# Swapping side chains in a minibinder against translation initiation factor IF-2

The binder covers a surface of IF-2 from Lactobacillales made of β-strands, neighbouring helices and their loops. In the starting design, an 81-residue minibinder, one strand pairs with the target's strands while two helices lie against its helical face. All structures and binding verdicts here come from computation, not experiment.

Target sequence: MEGVKVTIVHSAVGAINESDVTLAEASNAFIVGFNVRPTPQARQQAEADDVEIRLHSIIYKVIEEMEEAMKGMLDPEFEEKVIGEAVIRETFKVSKVGTIGGFMVINGKVTRDSKVRVIRDGVVIYDGELASLKHYKDDVKEVTNGREGGLMIDGYNDIKMDDVIEAYVMEEIKR

Starting binder: PSLEEIRREFRERMLRQIPEAHERINERNRRLGRPPIEGLIFIIQPGEEPEPVEPGEDTIEFDEETKELFRRLLEELRRSQ

The two are predicted to dock like this:
Amino acid sequence: MEGVKVTIVHSAVGAINESDVTLAEASNAFIVGFNVRPTPQARQQAEADDVEIRLHSIIYKVIEEMEEAMKGMLDPEFEEKVIGEAVIRETFKVSKVGTIGGFMVINGKVTRDSKVRVIRDGVVIYDGELASLKHYKDDVKEVTNGREGGLMIDGYNDIKMDDVIEAYVMEEIKR
Amino acid sequence: PSLEEIRREFRERMLRQIPEAHERINERNRRLGRPPIEGLIFIIQPGEEPEPVEPGEDTIEFDEETKELFRRLLEELRRSQ
């Protein structure tokens, strides 16, 4: 299970053509052109077939594309997906434990496993993970829109009234 | 034994081998009365090297030491997760 296969396809006229795109599609591959350009037909086919073409005039950039392809195989790309928002209504300091933020979910949900941002006056002031999530006295896995809850943020105790808690998860990007 | 050392060696080999292959293709083209190529088209296929695909006439085939370095690089990238 060992790597990236690189096939170099040469055209005497120096253009990426439709047969190159067909080969890349059949191979689940993408195309990097060094000092070449696609024909209009190849560009249209690549867009229709979801084949990526990247163009460079510096060979070192092509080598970087090979490295990124290997990295992409091992570390799937992720993007943030905001799943909910809550507003801090009150805070409670608990000796030797930390600060609990009492909140109301105003959009979506807050889950125990989500990451959270603390937003104050429109600025993100902290980004981290929850230490706990509660509804009334009970530890819960989620608190949904329109409900109240309590949270503690791991390593962060400067929660204040009117802070917005933005809950998000990391979701793998599909090709 | 660091990931950066392995990456540096990979880059050095690619920087040497790609121009050598380009020149080799152009030498063959000259012998056959064909015009030289100025650019290269790379089809980059992520994944294993399962069964050999019949290479085209202008396919670059890396030597075994380079293939081993490639495997080592992939292995180290997996560990860095």

Each mutant is made from, and compared with, the best design so far. Swaps always refer to binder residues.

## F42->Y/I43->F/I44->Y

Q: What does F42->Y/I43->F/I44->Y do to the binder's strand?

A: It is predicted to be highly deleterious. The original residues form backbone hydrogen bonds with target V32, T7 and F30, and pack against nonpolar residues including I8, V9 and M66. The mutant has no reliable pose. Larger rings may crowd the strand pairing, but no single swap can be blamed.

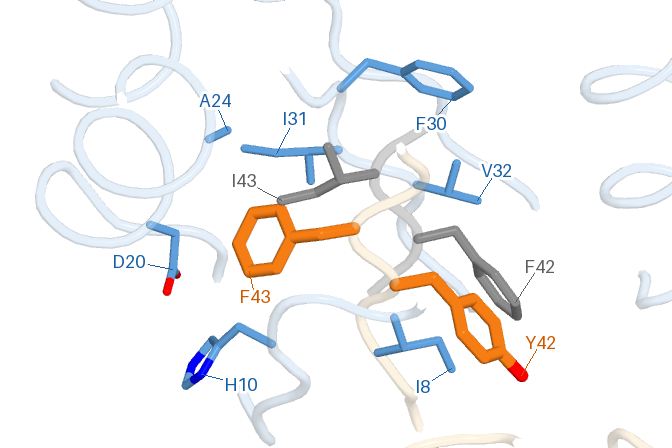
F42->Y and I43->F near target I8, F30 and V32, with old side chains gray, new ones orange and target residues blue. In every panel, a dashed line is a polar contact in that particular model; the text counts only contacts that most of the models share.

## R78->S

Q: How does R78->S, in the second helix, fare?

A: It ranks worse. Arginine hydrogen-bonds to the backbone of target M1 and rests against target L74. Serine is probably too short for either, though its placement is uncertain.

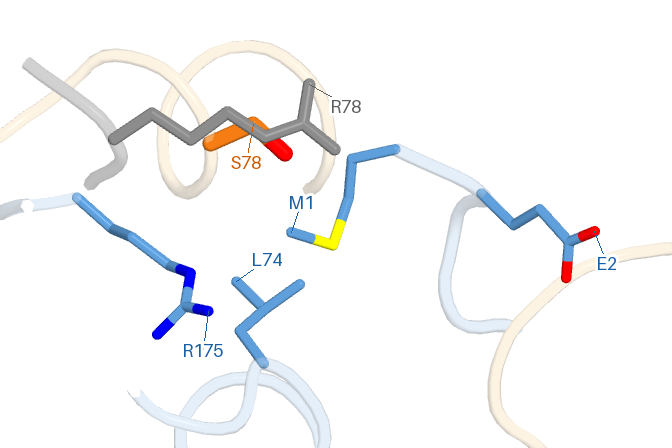
R78->S beside target M1, E2 and L74.

## F42->Y

Q: What happens with F42->Y alone?

A: Predicted affinity is much lower. Phenylalanine sits among target I8, V62 and M66, and the tyrosine version cannot be docked with confidence. The only addition is a hydroxyl, which suggests that this greasy pocket lacks room or a polar partner for it.

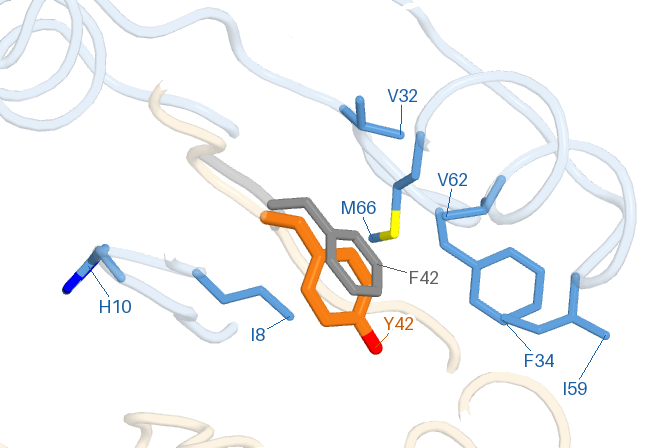
F42->Y among target I8, V32, V62 and M66.

## L40->Q/V53->M/Q81->R

Q: What comes of L40->Q/V53->M/Q81->R, spanning the strand, a loop and the tail?

A: This mutant is a poorer predicted binder. Binder L40 pairs with the backbone of target F34, V53 grazes target K5, and Q81 hydrogen-bonds to target L74 and D75. With no dependable model of the new complex, the cause stays open.

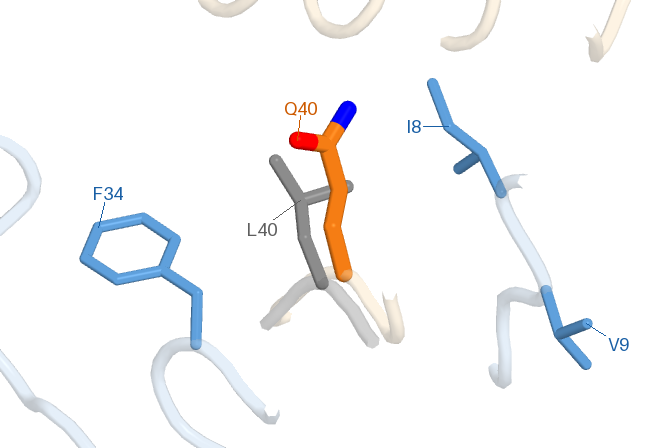
L40->Q near target I8, V9 and F34.

## I44->L/R78->F/Q81->W

Q: How does I44->L/R78->F/Q81->W, in the strand, second helix and tail, compare?

A: It ranks far worse. Binder I44 packs against target F30, V32 and M66, while R78 and Q81 hydrogen-bond to target M1, L74 and D75. The mutant's pose is unresolved. Lost polar contacts or leucine's different branching could each contribute.

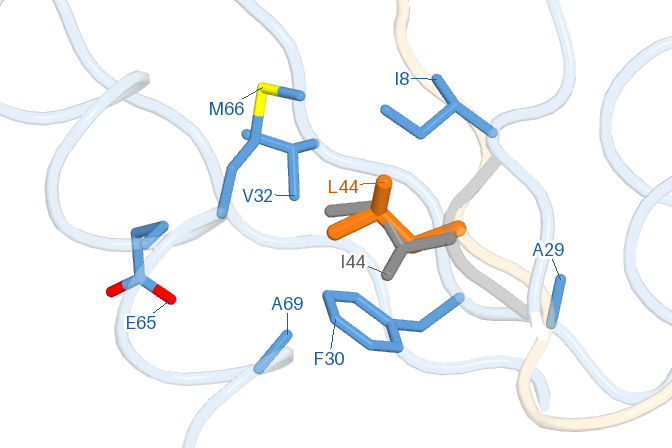
I44->L beside target F30, V32 and M66.

## R11->F

Q: What is the effect of R11->F in the first helix?

A: The swap is predicted to be damaging. Arginine forms a salt bridge with target E67, hydrogen-bonds to Y60 and lies against I63. Phenylalanine can supply neither polar interaction, a likely reason, although no trustworthy pose emerges.

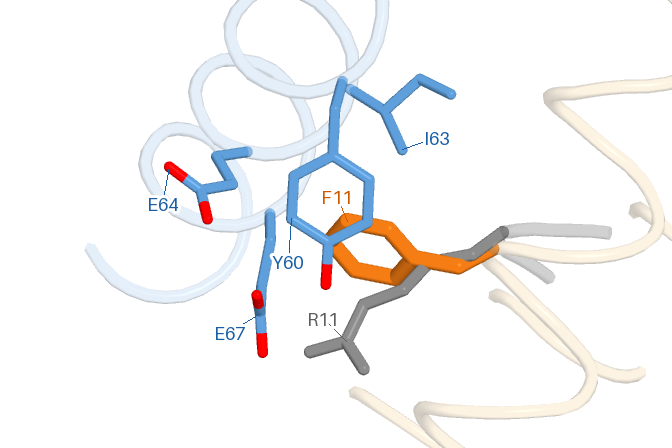
R11->F near target Y60, I63 and E67.

## I41->T

Q: What does I41->T change in the strand?

A: It is predicted to be beneficial and becomes the best design so far. Threonine keeps the backbone hydrogen bond to target V9 and the contact with I16, and now packs against V9 too. Elsewhere, binder F10 gains target I63 and M66, and binder T59 gains target T7. Threonine retains the β-branching that suits strands, and its smaller size may let the binder settle closer.

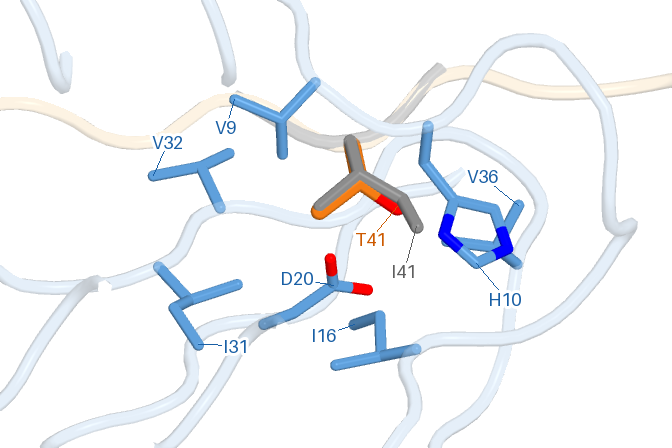
I41->T beside target V9, I16 and D20.

## E38->P

Q: How does E38->P, in the loop before the strand, turn out?

A: Predicted affinity is higher, so the swap joins I41->T. Glutamate only brushes target N35, while proline lightly touches V13, G14, N35 and V36. Binder P19 gains target I59, I44 gains target A69, and R7 is no longer close to the like charge of target K71, though binder F10 loses target M66 and E67. Proline may help by stiffening the loop.

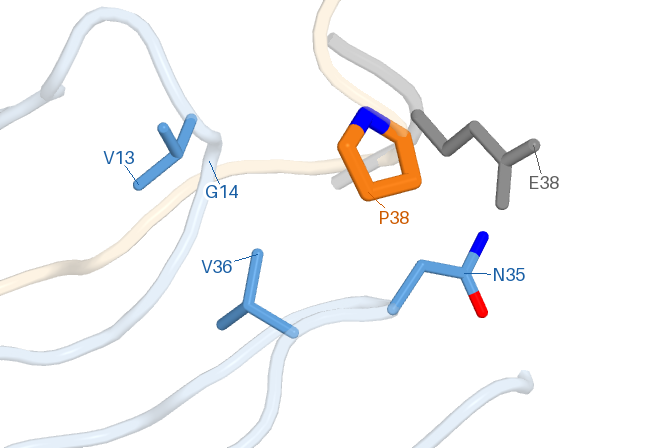
E38->P near target V13, G14, N35 and V36.

## P50->E

Q: What about P50->E, in the loop after the strand?

A: It ranks worse. Proline skims target K5, whereas glutamate makes no lasting contact. Binder P46 loses target M1 and binder R7 again approaches target K71, but binder F10 and F42 gain target M66. These mixed shifts give no clear explanation.

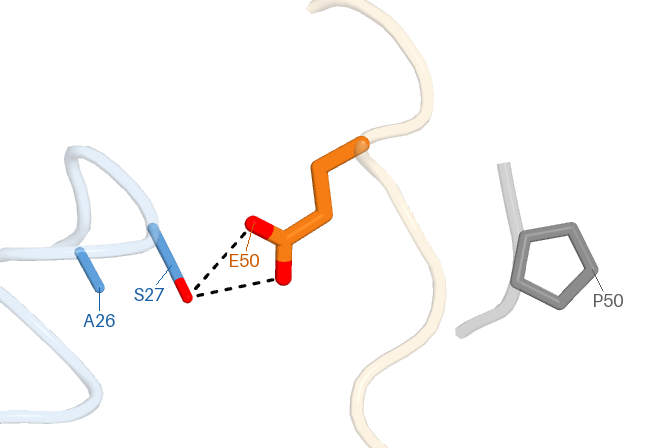
P50->E near target A26 and S27, with the old binder laid onto the new pose.

## L3->Q/Q45->W/D58->L

Q: What follows from L3->Q/Q45->W/D58->L, in the first helix, the strand and a loop?

A: The set is predicted to be strongly deleterious. Position 3 stays off the interface. Tryptophan keeps glutamine's contacts with target K5, S27 and A29 and adds T7 and L23. Leucine loses the backbone hydrogen bond that D58 makes with target H10, and binder F42 and I44 lose target V32 and A69. Those losses may outweigh the added packing, but the swaps cannot be separated.

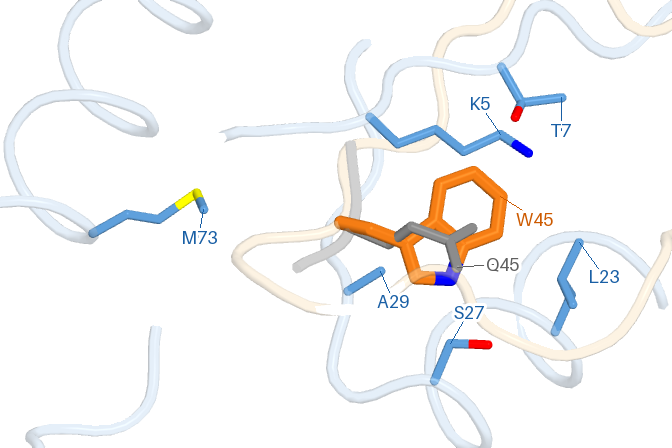
Q45->W among target K5, T7, L23, S27 and A29.

## Q81->N

Q: What does Q81->N do at the binder's last residue?

A: It gives a poorer predicted binder. In the best design so far, glutamine hydrogen-bonds to the backbone of target D75 and touches R175. Asparagine merely rests against D75, apparently one methylene too short to keep the bond.

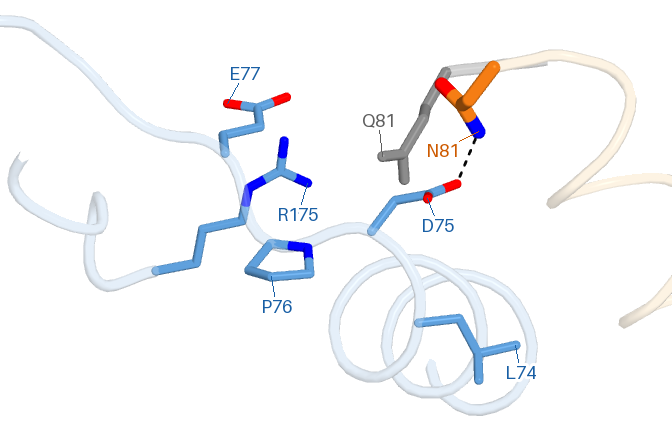
Q81->N beside target L74, D75 and R175.

## E12->D/F42->I/P50->E

Q: How does E12->D/F42->I/P50->E, in the first helix, the strand and a loop, perform?

A: It is predicted to be advantageous, and all three swaps are carried forward. Position 12 makes no steady contact, and position 50 still grazes target K5. Isoleucine keeps the backbone bond to target V32 but trades phenylalanine's packing on I8, V32 and V62 for M66. Binder F10 also regains target M66, while P19 loses target I59. Since P50->E alone ranks worse, F42->I is a plausible source of the gain, but no mutant isolates it.

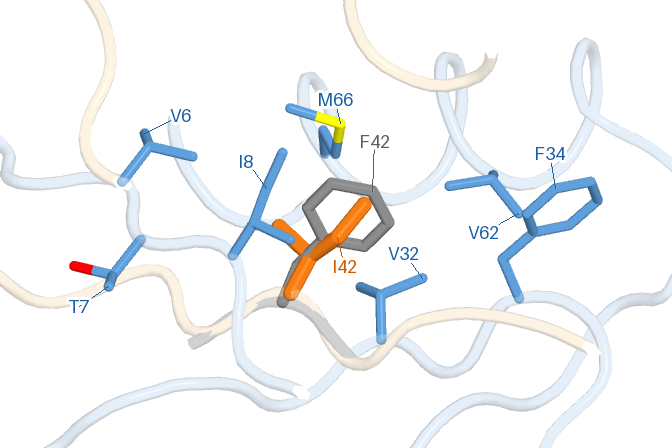
F42->I among target I8, V32, V62 and M66.

## F62->K

Q: What is the result of F62->K, in the loop before the second helix?

A: Predicted affinity is far lower. Phenylalanine covers target V6 and I8, and the mutant yields no credible pose. A charged lysine is probably a poor cover for these nonpolar side chains.

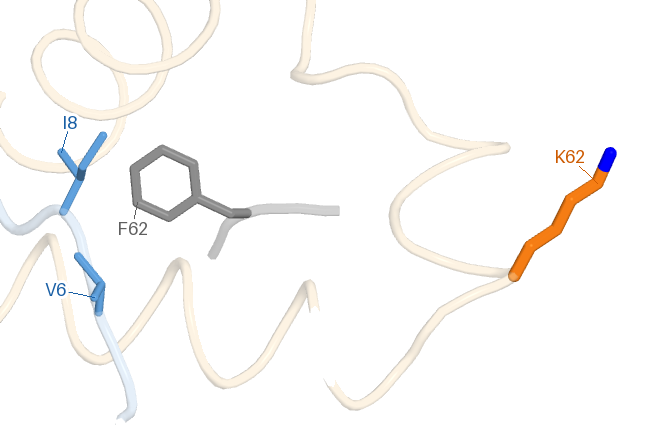
F62->K near target V6 and I8, with the mutant laid onto the earlier design's pose.

## A21->K/I25->R/T59->S

Q: Where does A21->K/I25->R/T59->S, in the first helix and a loop, rank?

A: It ranks much worse. Binder A21 lies just within reach of target I8, I25 packs against target H10, and T59 against target T7. The new arrangement is uncertain. Long, charged side chains may crowd the site, though threonine's lost methyl could also matter.

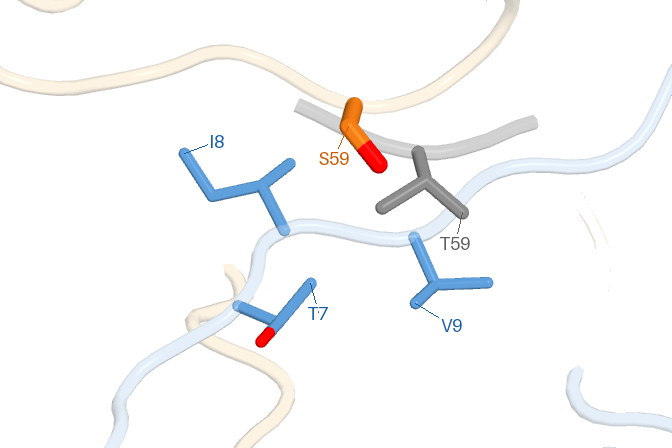
T59->S near target T7, I8 and V9, with the mutant laid onto the earlier design's pose.

## I43->Q

Q: How does the strand respond to I43->Q?

A: The swap is predicted to be neutral and is not kept. Glutamine preserves the backbone bond to target T7 and the packing on V9, adds A24 and I31, and hydrogen-bonds to the backbone of D20. The cost of burying an amide may offset these additions.

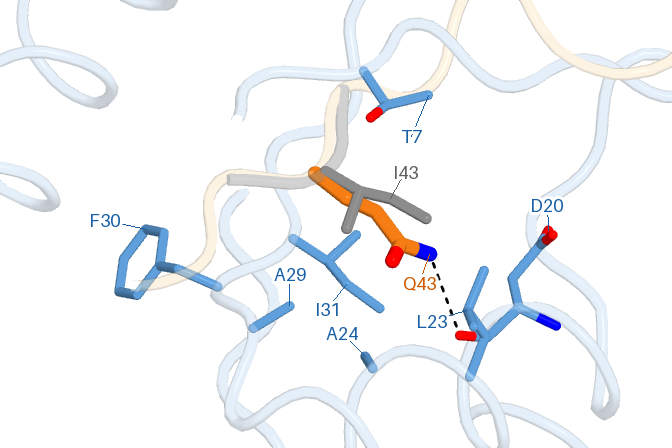
I43->Q among target T7, D20, A24 and I31.

## E48->P

Q: What does E48->P do just past the strand?

A: It is predicted to be tolerated, with no gain, so E48 stays. Glutamate touches target G3, while proline touches M1, and binder R78 gains a salt bridge with target E2. This edge of the interface seems to accept either arrangement.

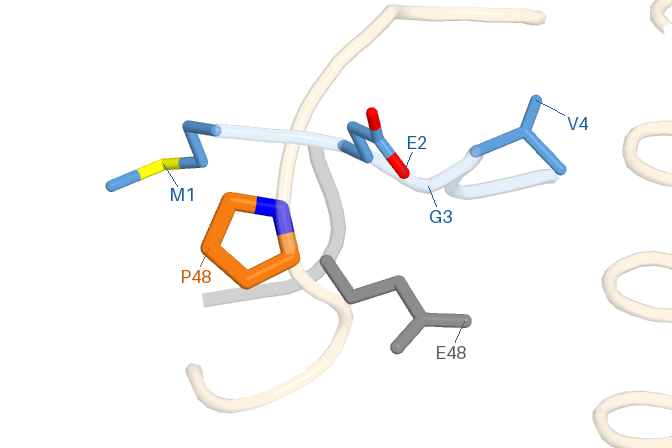
E48->P beside target M1, E2 and G3.

## G39->Y/I43->D/Q45->W

Q: What happens with G39->Y/I43->D/Q45->W, in and just before the strand?

A: The mutant is a far poorer predicted binder. Binder G39 sits near target F34, N35 and V36, I43 packs on target V9, and Q45 on target K5, S27 and A29. No pose is convincing. Added bulk could clash, and aspartate, unlike the tolerated glutamine, could bury a charge, but neither idea is tested alone.

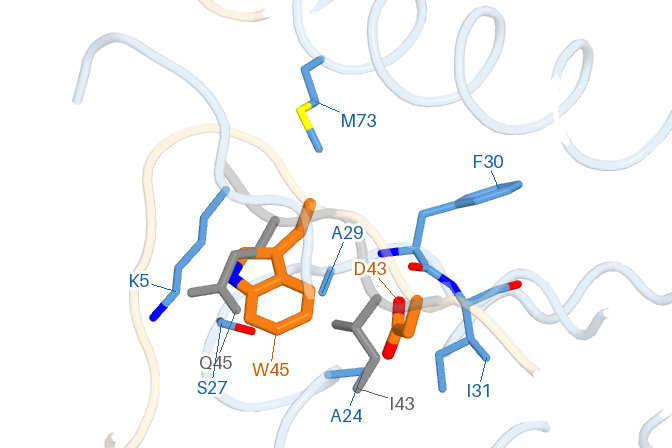
I43->D and Q45->W near target K5, A24, S27 and I31, with the mutant laid onto the earlier design's pose.

## I42->L

Q: What does I42->L change in the strand?

A: It ranks worse, so isoleucine stays. Leucine keeps the backbone bond to target V32 and the contact with M66, and adds I8, while binder I43 gains target D20. These contacts do not explain the drop. Isoleucine's greater preference for strands may.

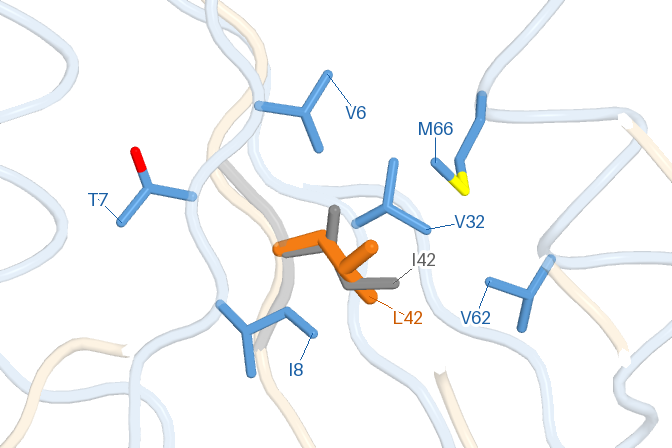
I42->L among target I8, V32, V62 and M66.

## The resulting design

The best design overall is E12->D/E38->P/I41->T/F42->I/P50->E. It ranks far better than the start, and its predicted interface is confident.

Final binder: PSLEEIRREFRDRMLRQIPEAHERINERNRRLGRPPIPGLTIIIQPGEEEEPVEPGEDTIEFDEETKELFRRLLEELRRSQ

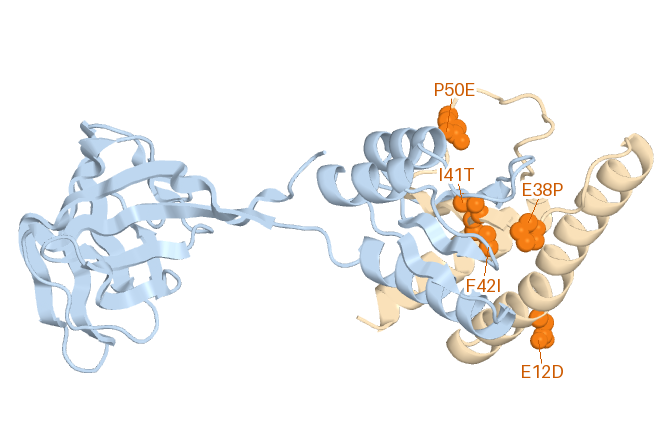
The whole final complex, with the target pale blue, the binder pale orange and the side chains that differ from the start as orange spheres.

## What this target wants from a binder

The predictions favor a strand at binder positions 40 to 45, hydrogen-bonded between target K5, T7 and V9 on one side and F30, V32 and F34 on the other. They favor threonine at 41, isoleucine over leucine at 42, and proline at 38 leading in. Position 43 accepts isoleucine or glutamine, and 48 glutamate or proline.

Around the strand, the models keep nonpolar side chains on nonpolar target patches. Binder F62 covers target V6 and I8, and binder I44 meets target M66, A69 and M73. Binder F10, M14, L15 and I18 lie along target I59, I63 and M66, while binder F70, L73 and L74 surround target M70. Long polar side chains suit the rim, with R7 bridging to target E67, arginine favored at 11 and 78, and glutamine at 81.

The predictions argue against tyrosine at 42, lysine at 62, phenylalanine at 11 and shorter residues at 78 or 81. Tryptophan at 45 and other added aromatics along the strand also fare badly, though only in combinations. Extra contacts alone do not ensure higher predicted affinity.